Reading a nanobody interface on a Kyrpidia coil-containing protein

The target is a coil-containing protein from Kyrpidia, possibly just one domain of it.

Target sequence: MTRFNEKDVEQFLAYVKTELRRVETAAGTLAMIERNHHQRLSDYDDAVLRDIAVEEDNAAKRLGAIKEMCLAACQRIDDLLQGHVRPEAVAAGEGREERAPVH

Starting nanobody: QVQLQESGGGLVQAGGSLRLSCAASRSISGFKAMNWYRQPPGMQRELVATIISRSNTAYADSVKGRFTISRDRARNTVYLQMNSLKPEDTGVYYCNAFESISLLRGGGEYWGQGTQVTVSS

Here is the predicted structure of the unmutated complex.
Amino acid sequence: MTRFNEKDVEQFLAYVKTELRRVETAAGTLAMIERNHHQRLSDYDDAVLRDIAVEEDNAAKRLGAIKEMCLAACQRIDDLLQGHVRPEAVAAGEGREERAPVH
Amino acid sequence: QVQLQESGGGLVQAGGSLRLSCAASRSISGFKAMNWYRQPPGMQRELVATIISRSNTAYADSVKGRFTISRDRARNTVYLQMNSLKPEDTGVYYCNAFESISLLRGGGEYWGQGTQVTVSS
Repeated sequence: MTRFNEKDVEQFLAYVKTELRRVETAAGTLAMIERNHHQRLSDYDDAVLRDIAVEEDNAAKRLGAIKEMCLAACQRIDDLLQGHVRPEAVAAGEGREERAPVH
Repeated sequence: QVQLQESGGGLVQAGGSLRLSCAASRSISGFKAMNWYRQPPGMQRELVATIISRSNTAYADSVKGRFTISRDRARNTVYLQMNSLKPEDTGVYYCNAFESISLLRGGGEYWGQGTQVTVSS
């Protein structure tokens, strides 16, 4: 086969979306865990633990970014599979600001 | 193979309370993390609460102080106690569990079928 037909493209995009959702869920869970670790370690009066807390906060942010990239890609795939909607116009882009606060 | 079954959803007035349950088909002690997600009408699914251990829980900002995740090992069940409910809490609530949390392909992630929560004004 020298080119993809429309059905093959739809099946491939559905597969990619499934993998992106899996990564999104795992990254989101890890981000929430790391954010909780940051909050708990920040309560201690210890310079080493506070340095570790900063690294946990950085990890939470990086994992949150991965989650948001996966969600955005899923939205673009959904828009393409629906056909008539221009993909660049629908990107949700950023996540919502409903992340847990740092204590 | 693990099955998760949610229950306890329903219709409730704003300001009311509900407790959701997620029963697992095997011991929940084998899970690294268990989560509650919700999907509001016409919106993407969002993580609401996670429990890693007895005293290690985390919440989305929108529910912090109103919702409590907990677990009962004897019943193999995770709960979401939802207090001071608001119309924006309306949605399908899903239970999710990880045996191990990995960004790589592979098993150990499980989902329930969801339970509807509707909060009327």

The site is helical, running mainly from target R21 to Q39, with small A26 and A27, hydroxyl-bearing T25 and T29, and nonpolar L30, M32 and I33. Every structure and binding verdict here comes from computation, not experiment. Numbering is sequential along each chain, without an antibody scheme. All mutations are in the nanobody, and each mutant is compared with the template, the best design so far.

1. In CDR3, I101 rests on target A26 and L30, and L103 on target A26 and A27, while N96 and S102 only graze the helix. Would N96→R/I101→V/S102→T/L103→T be worth keeping? Prediction: No, binding declines sharply. No reliable complex emerges. Shrinking both nonpolar side chains may leave the helix poorly covered, though no mutation is isolated.

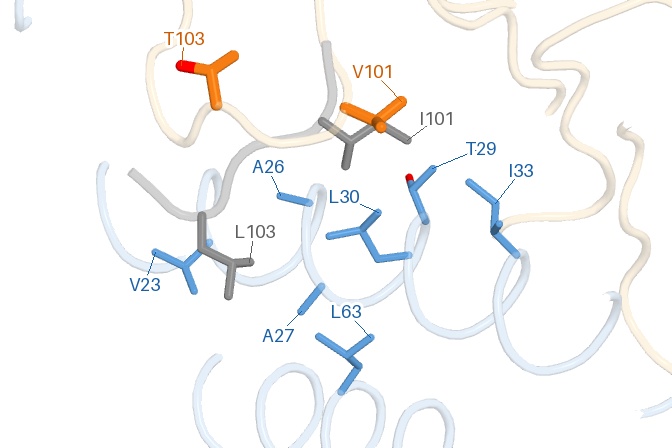
I101→V and L103→T near target A26, A27 and L30, with old side chains gray, new ones orange and target residues blue. Throughout, dashed lines are the polar contacts of just the one model drawn; the text goes by what most predictions agree on, which may be fewer bonds.

2. CDR2 residues I52 and A58 lie against target I33 and M32 respectively, I101 against target A26 and L30, and E109 against target T25. Is I52→F/A58→Q/I101→V/E109→R a better binder? Prediction: No, it is far poorer. Its placement is uncertain. Extra bulk in CDR2 or a positive charge near target R21 and R22 could be responsible.

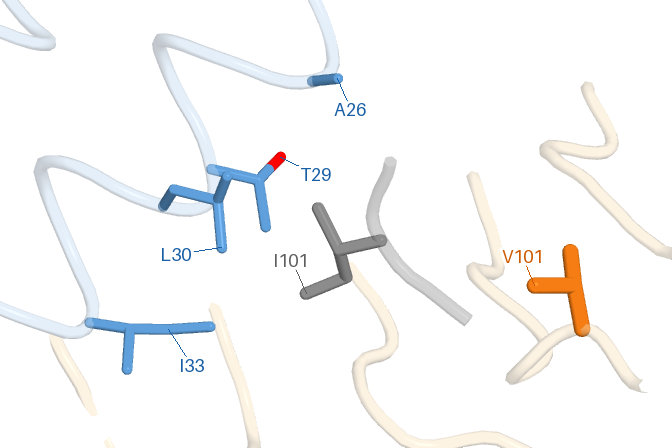
I101→V overlaid on the template's pose, near target A26, T29 and L30.

3. CDR3's F98 covers target T25, A26 and T29, beside I101 on target A26 and L30. Is F98→L/I101→L deleterious to binding? Prediction: No, it is advantageous, and this mutant becomes the template. L98 keeps target T25 and A26, while L101 adds target T29. Binder T57 gains a backbone hydrogen bond to target N36, although binder Q44 and N56 lose their hydrogen bonds. The leucines may fit the helix better as a pair.

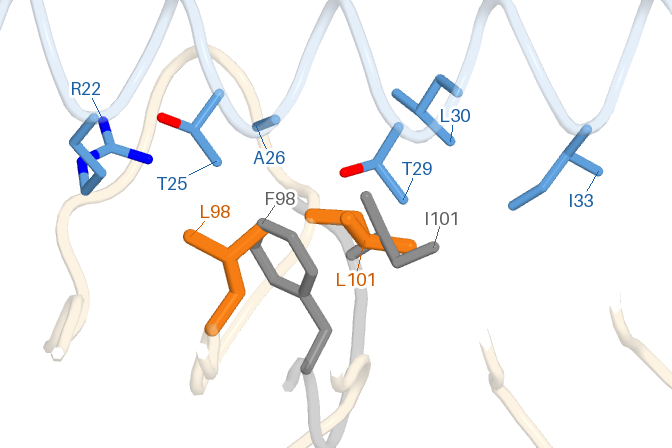
F98→L and I101→L near target T25, A26, T29 and L30.

4. A58 contacts target M32, I33 and N36, Y59 brushes target M32, L98 covers target T25 and A26, and S102 makes a backbone hydrogen bond to target R22. Does A58→L/Y59→M/L98→S/S102→D merit adoption? Prediction: No, binding declines. L58, M59 and D102 keep the old contacts, but S98 scarcely reaches the helix. That lost packing may contribute, as may the loss of binder T57's bond to target N36.

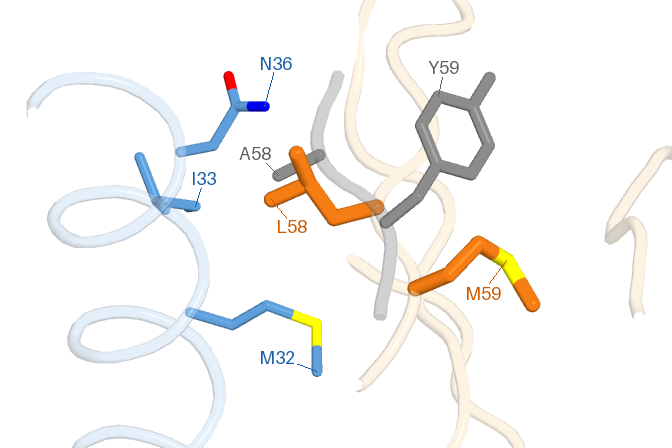
A58→L and Y59→M near target M32, I33 and N36.

5. A33 skims target T29, T50 sits on target T29 and I33, G107 skims target R22, and E109 lies against target R22 and hydrogen-bonds to target T25. Does A33→V/T50→K/G107→P/E109→K outperform the template? Prediction: No, it is a much poorer binder. The model finds no convincing arrangement. Lysine plausibly suits neither the close packing at 50 nor the arginine-rich surroundings of 109.

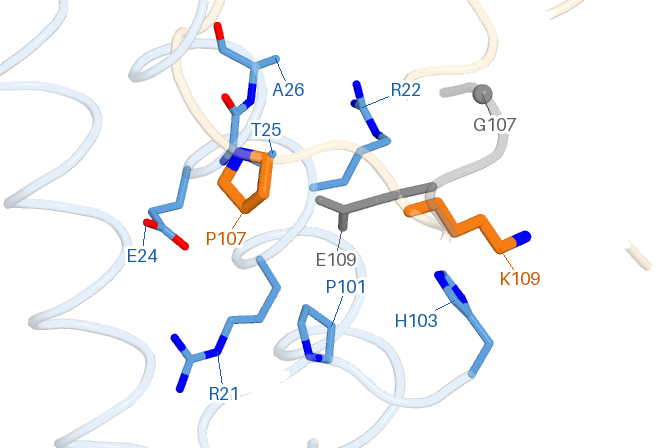
E109→K and G107→P overlaid on the template's pose, near target R21, R22 and T25.

6. R54 has no lasting contact, N56 grazes target I33, S102 bonds to target R22, and G107 brushes that arginine. Does R54→D/N56→E/S102→D/G107→A harm binding? Prediction: No, it is neutral, and the template stays. E56 reaches target H37 and hydrogen-bonds to it, but D102 lets go of target R22. Gains and losses may cancel.

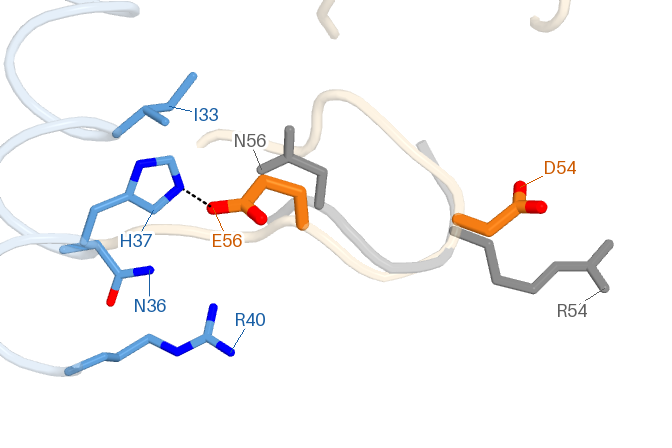
N56→E and R54→D near target I33, N36, H37 and R40.

7. Y59 lightly touches target M32, and L101 spans target A26, T29 and L30. Is Y59→W/L101→I worth keeping? Prediction: Not especially; binding barely changes. W59 lies against target N36 and R40, with a backbone hydrogen bond to the former, while I101 retains only target L30. New CDR2 contacts may offset the thinner CDR3 packing.

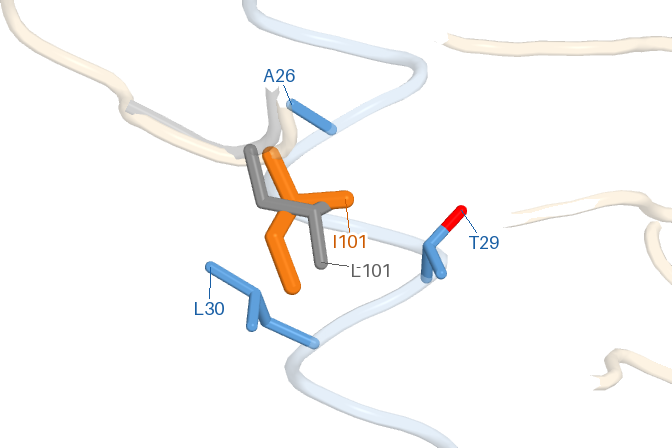
L101→I near target A26, T29 and L30.

8. L98 and L101 together cover target T25, A26, T29 and L30, while S102 bonds to target R22 and G107 skims it. Is L98→M/L101→N/S102→P/G107→L the better binder? Prediction: No, it is far poorer. No dependable binding position appears. Asparagine puts a polar group on a largely nonpolar patch, and proline may distort the loop.

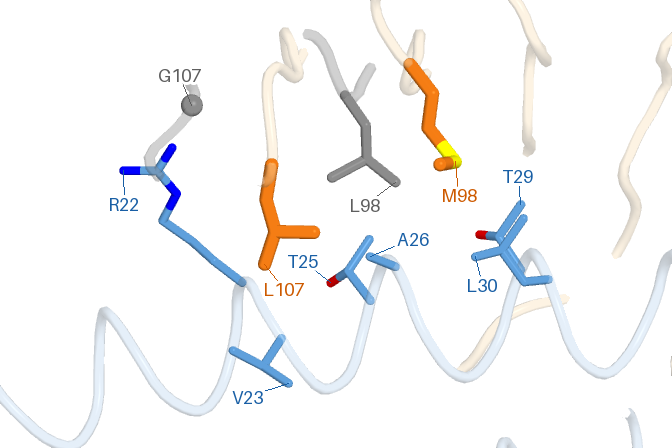
L98→M and G107→L near target R22, T25 and A26.

9. I52 rests on target I33, L98 and L103 flank target A26, and G106 brushes target R22. Is I52→P/L98→E/L103→A/G106→H deleterious? Prediction: Yes, severely. The complex cannot be modelled with confidence. Stripping nonpolar side chains from both loops at once is a likely cause.

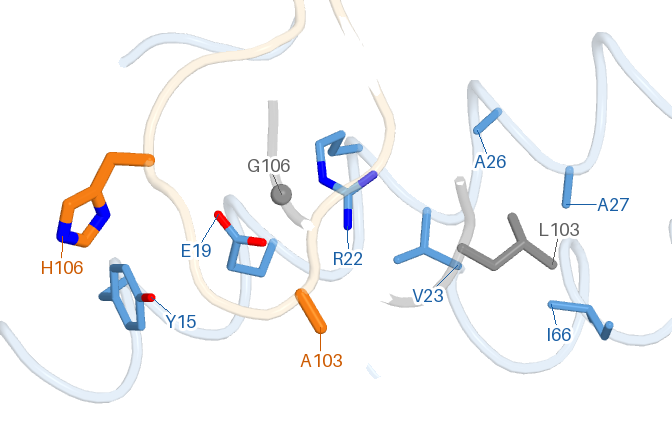
L103→A and G106→H overlaid on the template's pose, near target R22, A26 and A27.

10. T50 contacts target T29 and I33, while Y59, N96 and R105 only graze target M32, T25 and R22 respectively. Would T50→I/Y59→W/N96→Y/R105→Q be worth adopting? Prediction: No, binding falls steeply. I50 adds target M32, Y96 meets target T25, and W59 and Q105 form backbone hydrogen bonds. However, binder Y37 and L98 lose target T25, so the larger side chains may displace existing packing.

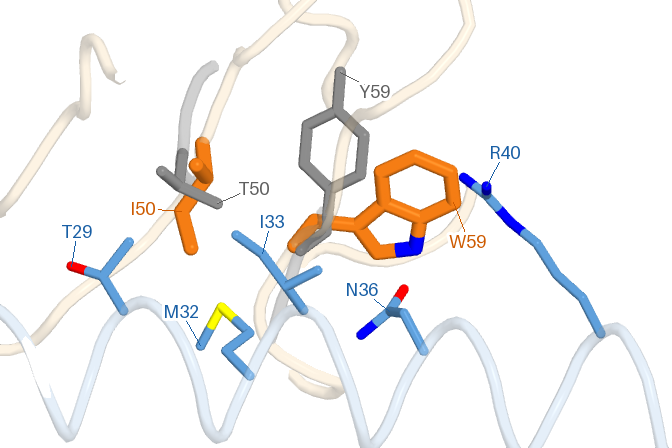
T50→I and Y59→W near target T29, M32, I33 and N36.

11. S55 makes no persistent contact, while E109 lies against target R22 and hydrogen-bonds to target T25. Does S55→G/E109→D bind better than the template? Prediction: No, they are on par. G55 stays clear of the target and D109 reproduces the glutamate's contacts, suggesting that either acid can serve.

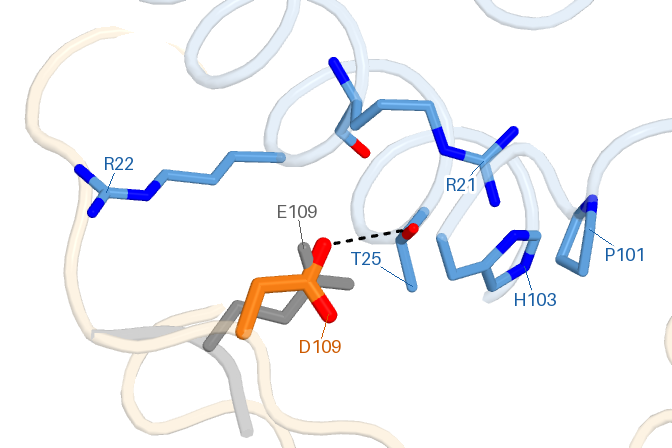
E109→D near target R21, R22 and T25.

12. CDR1's N35 hydrogen-bonds to target T29, and T50 sits on target T29 and I33. Is N35→R/T50→V detrimental to binding? Prediction: Yes, strongly. R35 bonds to target T29 and the backbone of target T25, but V50 loses target I33, and binder L98 and L101 lose target A26. The long arginine may prop the surfaces apart despite its hydrogen bonds.

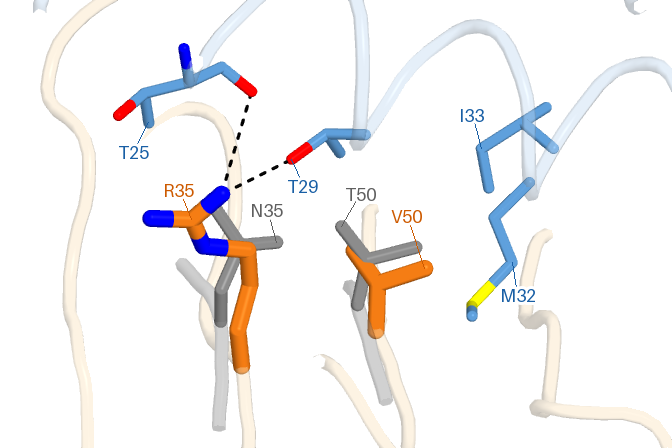
T50→V and N35→R near target T25, T29 and I33.

13. N56 skims target I33, L104 and G106 skim target R22, and E109 engages target R22 and T25. Should N56→E/L104→T/G106→P/E109→D be kept? Prediction: Yes, binding improves, and this mutant becomes the template. E56 lies against target I33 and hydrogen-bonds to target H37, D109 preserves the old contacts, and T104 and P106 contribute little directly. The histidine bond may help, and proline may steady CDR3. Still, E56 and D109 each appeared in a neutral mutant, so the credit belongs to the set.

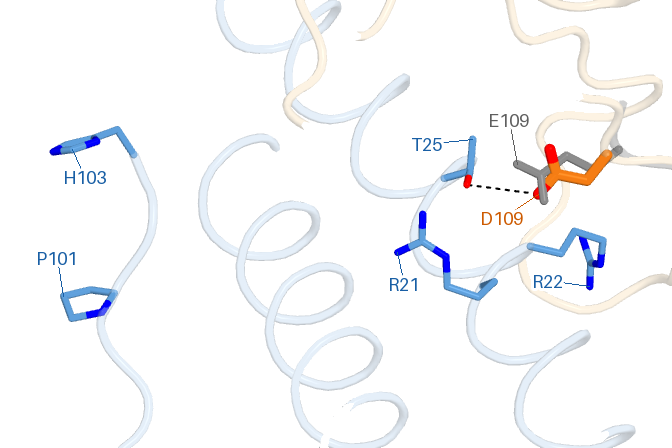
E109→D beside target R21, R22 and T25.

14. Y59 brushes target M32, S102 bonds to target R22, and L101 and L103 cover target A26, A27, T29 and L30. Is Y59→F/L101→V/S102→P/L103→Y a better binder? Prediction: No, it is far poorer. V101, P102 and Y103 all lack steady contact, and binder R105 loses its backbone bond to target R22. This stretch of CDR3 appears to peel away.

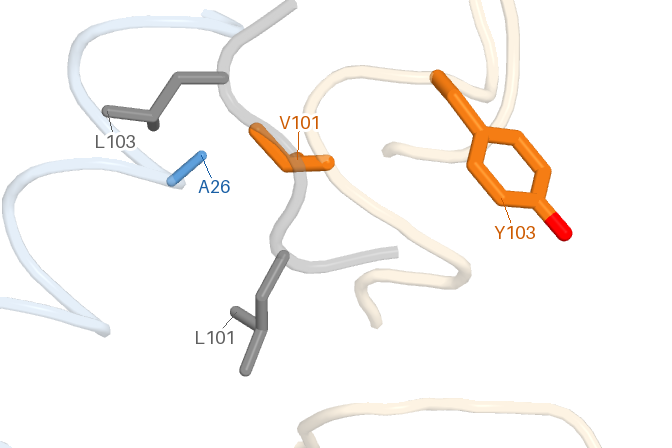
L103→Y and L101→V near target A26, with the template overlaid on the mutant's pose.

15. N35 bonds to target T29, T50 now contacts target M32 and I33, I52 rests on target I33, and G107 grazes target R22. Is N35→Y/T50→S/I52→L/G107→Q deleterious? Prediction: Yes, markedly. No trustworthy complex results. Tyrosine may crowd target T29, while the CDR2 mutations may loosen the fit around target I33.

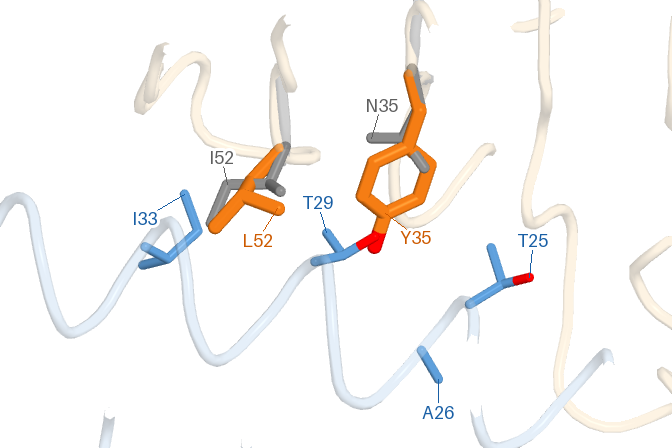
I52→L and N35→Y overlaid on the template's pose, near target T29 and I33.

16. E56 contacts target I33 and bonds to target H37, and L103 covers target A26 and A27. Is E56→R/L103→V worth keeping? Prediction: No, binding declines. R56 lacks the histidine bond, V103 keeps only target A27, and binder S102 and R105 lose their bonds to target R22. Both ends of the interface seem to loosen.

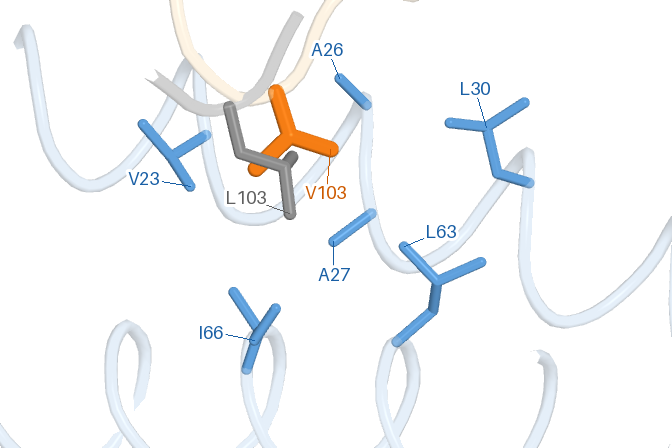
L103→V near target A26, A27 and L30.

17. N35 bonds to target T29, N96 grazes target T25, L98 covers target T25 and A26, and D109 engages target R22 and T25. Does N35→D/N96→Y/L98→T/D109→I make a better binder? Prediction: No, it is on par with the template, which stays. The nanobody shifts: T98 loses contact and I109 keeps only target R22, but D35 holds target T29, and Y96 packs against and hydrogen-bonds to target T25. The tyrosine may compensate for the losses.

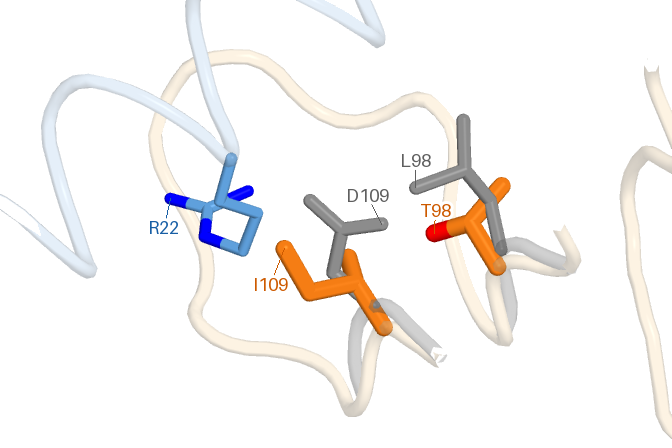
D109→I and L98→T near target R22, with the template overlaid on the mutant's pose.

18. L98 lies on target T25 and A26, and S100 skims target A26. Is L98→Y/S100→M harmful to binding? Prediction: Yes, very. The model cannot settle on a placement. Both side chains grow and may overfill the space beside the helix.

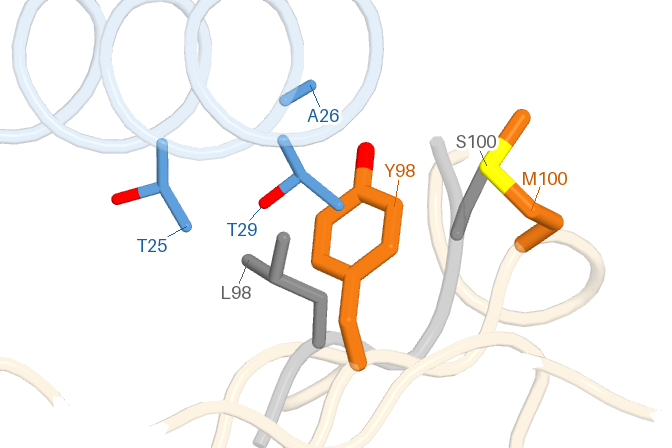
L98→Y and S100→M near target T25, A26 and T29.

The best design is mutant 13, carrying N56→E/F98→L/I101→L/L104→T/G106→P/E109→D. It is predicted to bind far better than the start, with moderate confidence in the modelled interface.

Final sequence: QVQLQESGGGLVQAGGSLRLSCAASRSISGFKAMNWYRQPPGMQRELVATIISRSETAYADSVKGRFTISRDRARNTVYLQMNSLKPEDTGVYYCNALESLSLTRPGGDYWGQGTQVTVSS

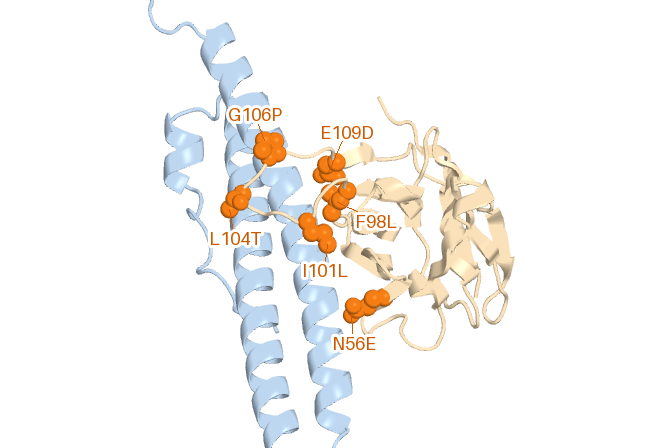
The final complex, with the target pale blue, the nanobody pale orange and side chains that differ from the start as orange spheres.

For this target, the predictions favor leucines at binder 98, 101 and 103, covering the helix from target T25 to L30, although 98 can give way in a shifted pose. They favor a compact polar residue at binder 35 to bond with target T29, and retaining binder T50 and I52 against target M32 and I33. At the edges, glutamate at binder 56 reaches target H37, and an acid at binder 109 suits target R22 and T25 without being essential.

The predictions argue against bulk at binder 35, positive charge at binder 56 or 109, proline at binder 102, and shorter side chains at binder 101 or 103. These warnings come from combined mutations, so each is an inference. Above all, new hydrogen bonds seem a poor trade when they cost close packing on the helix.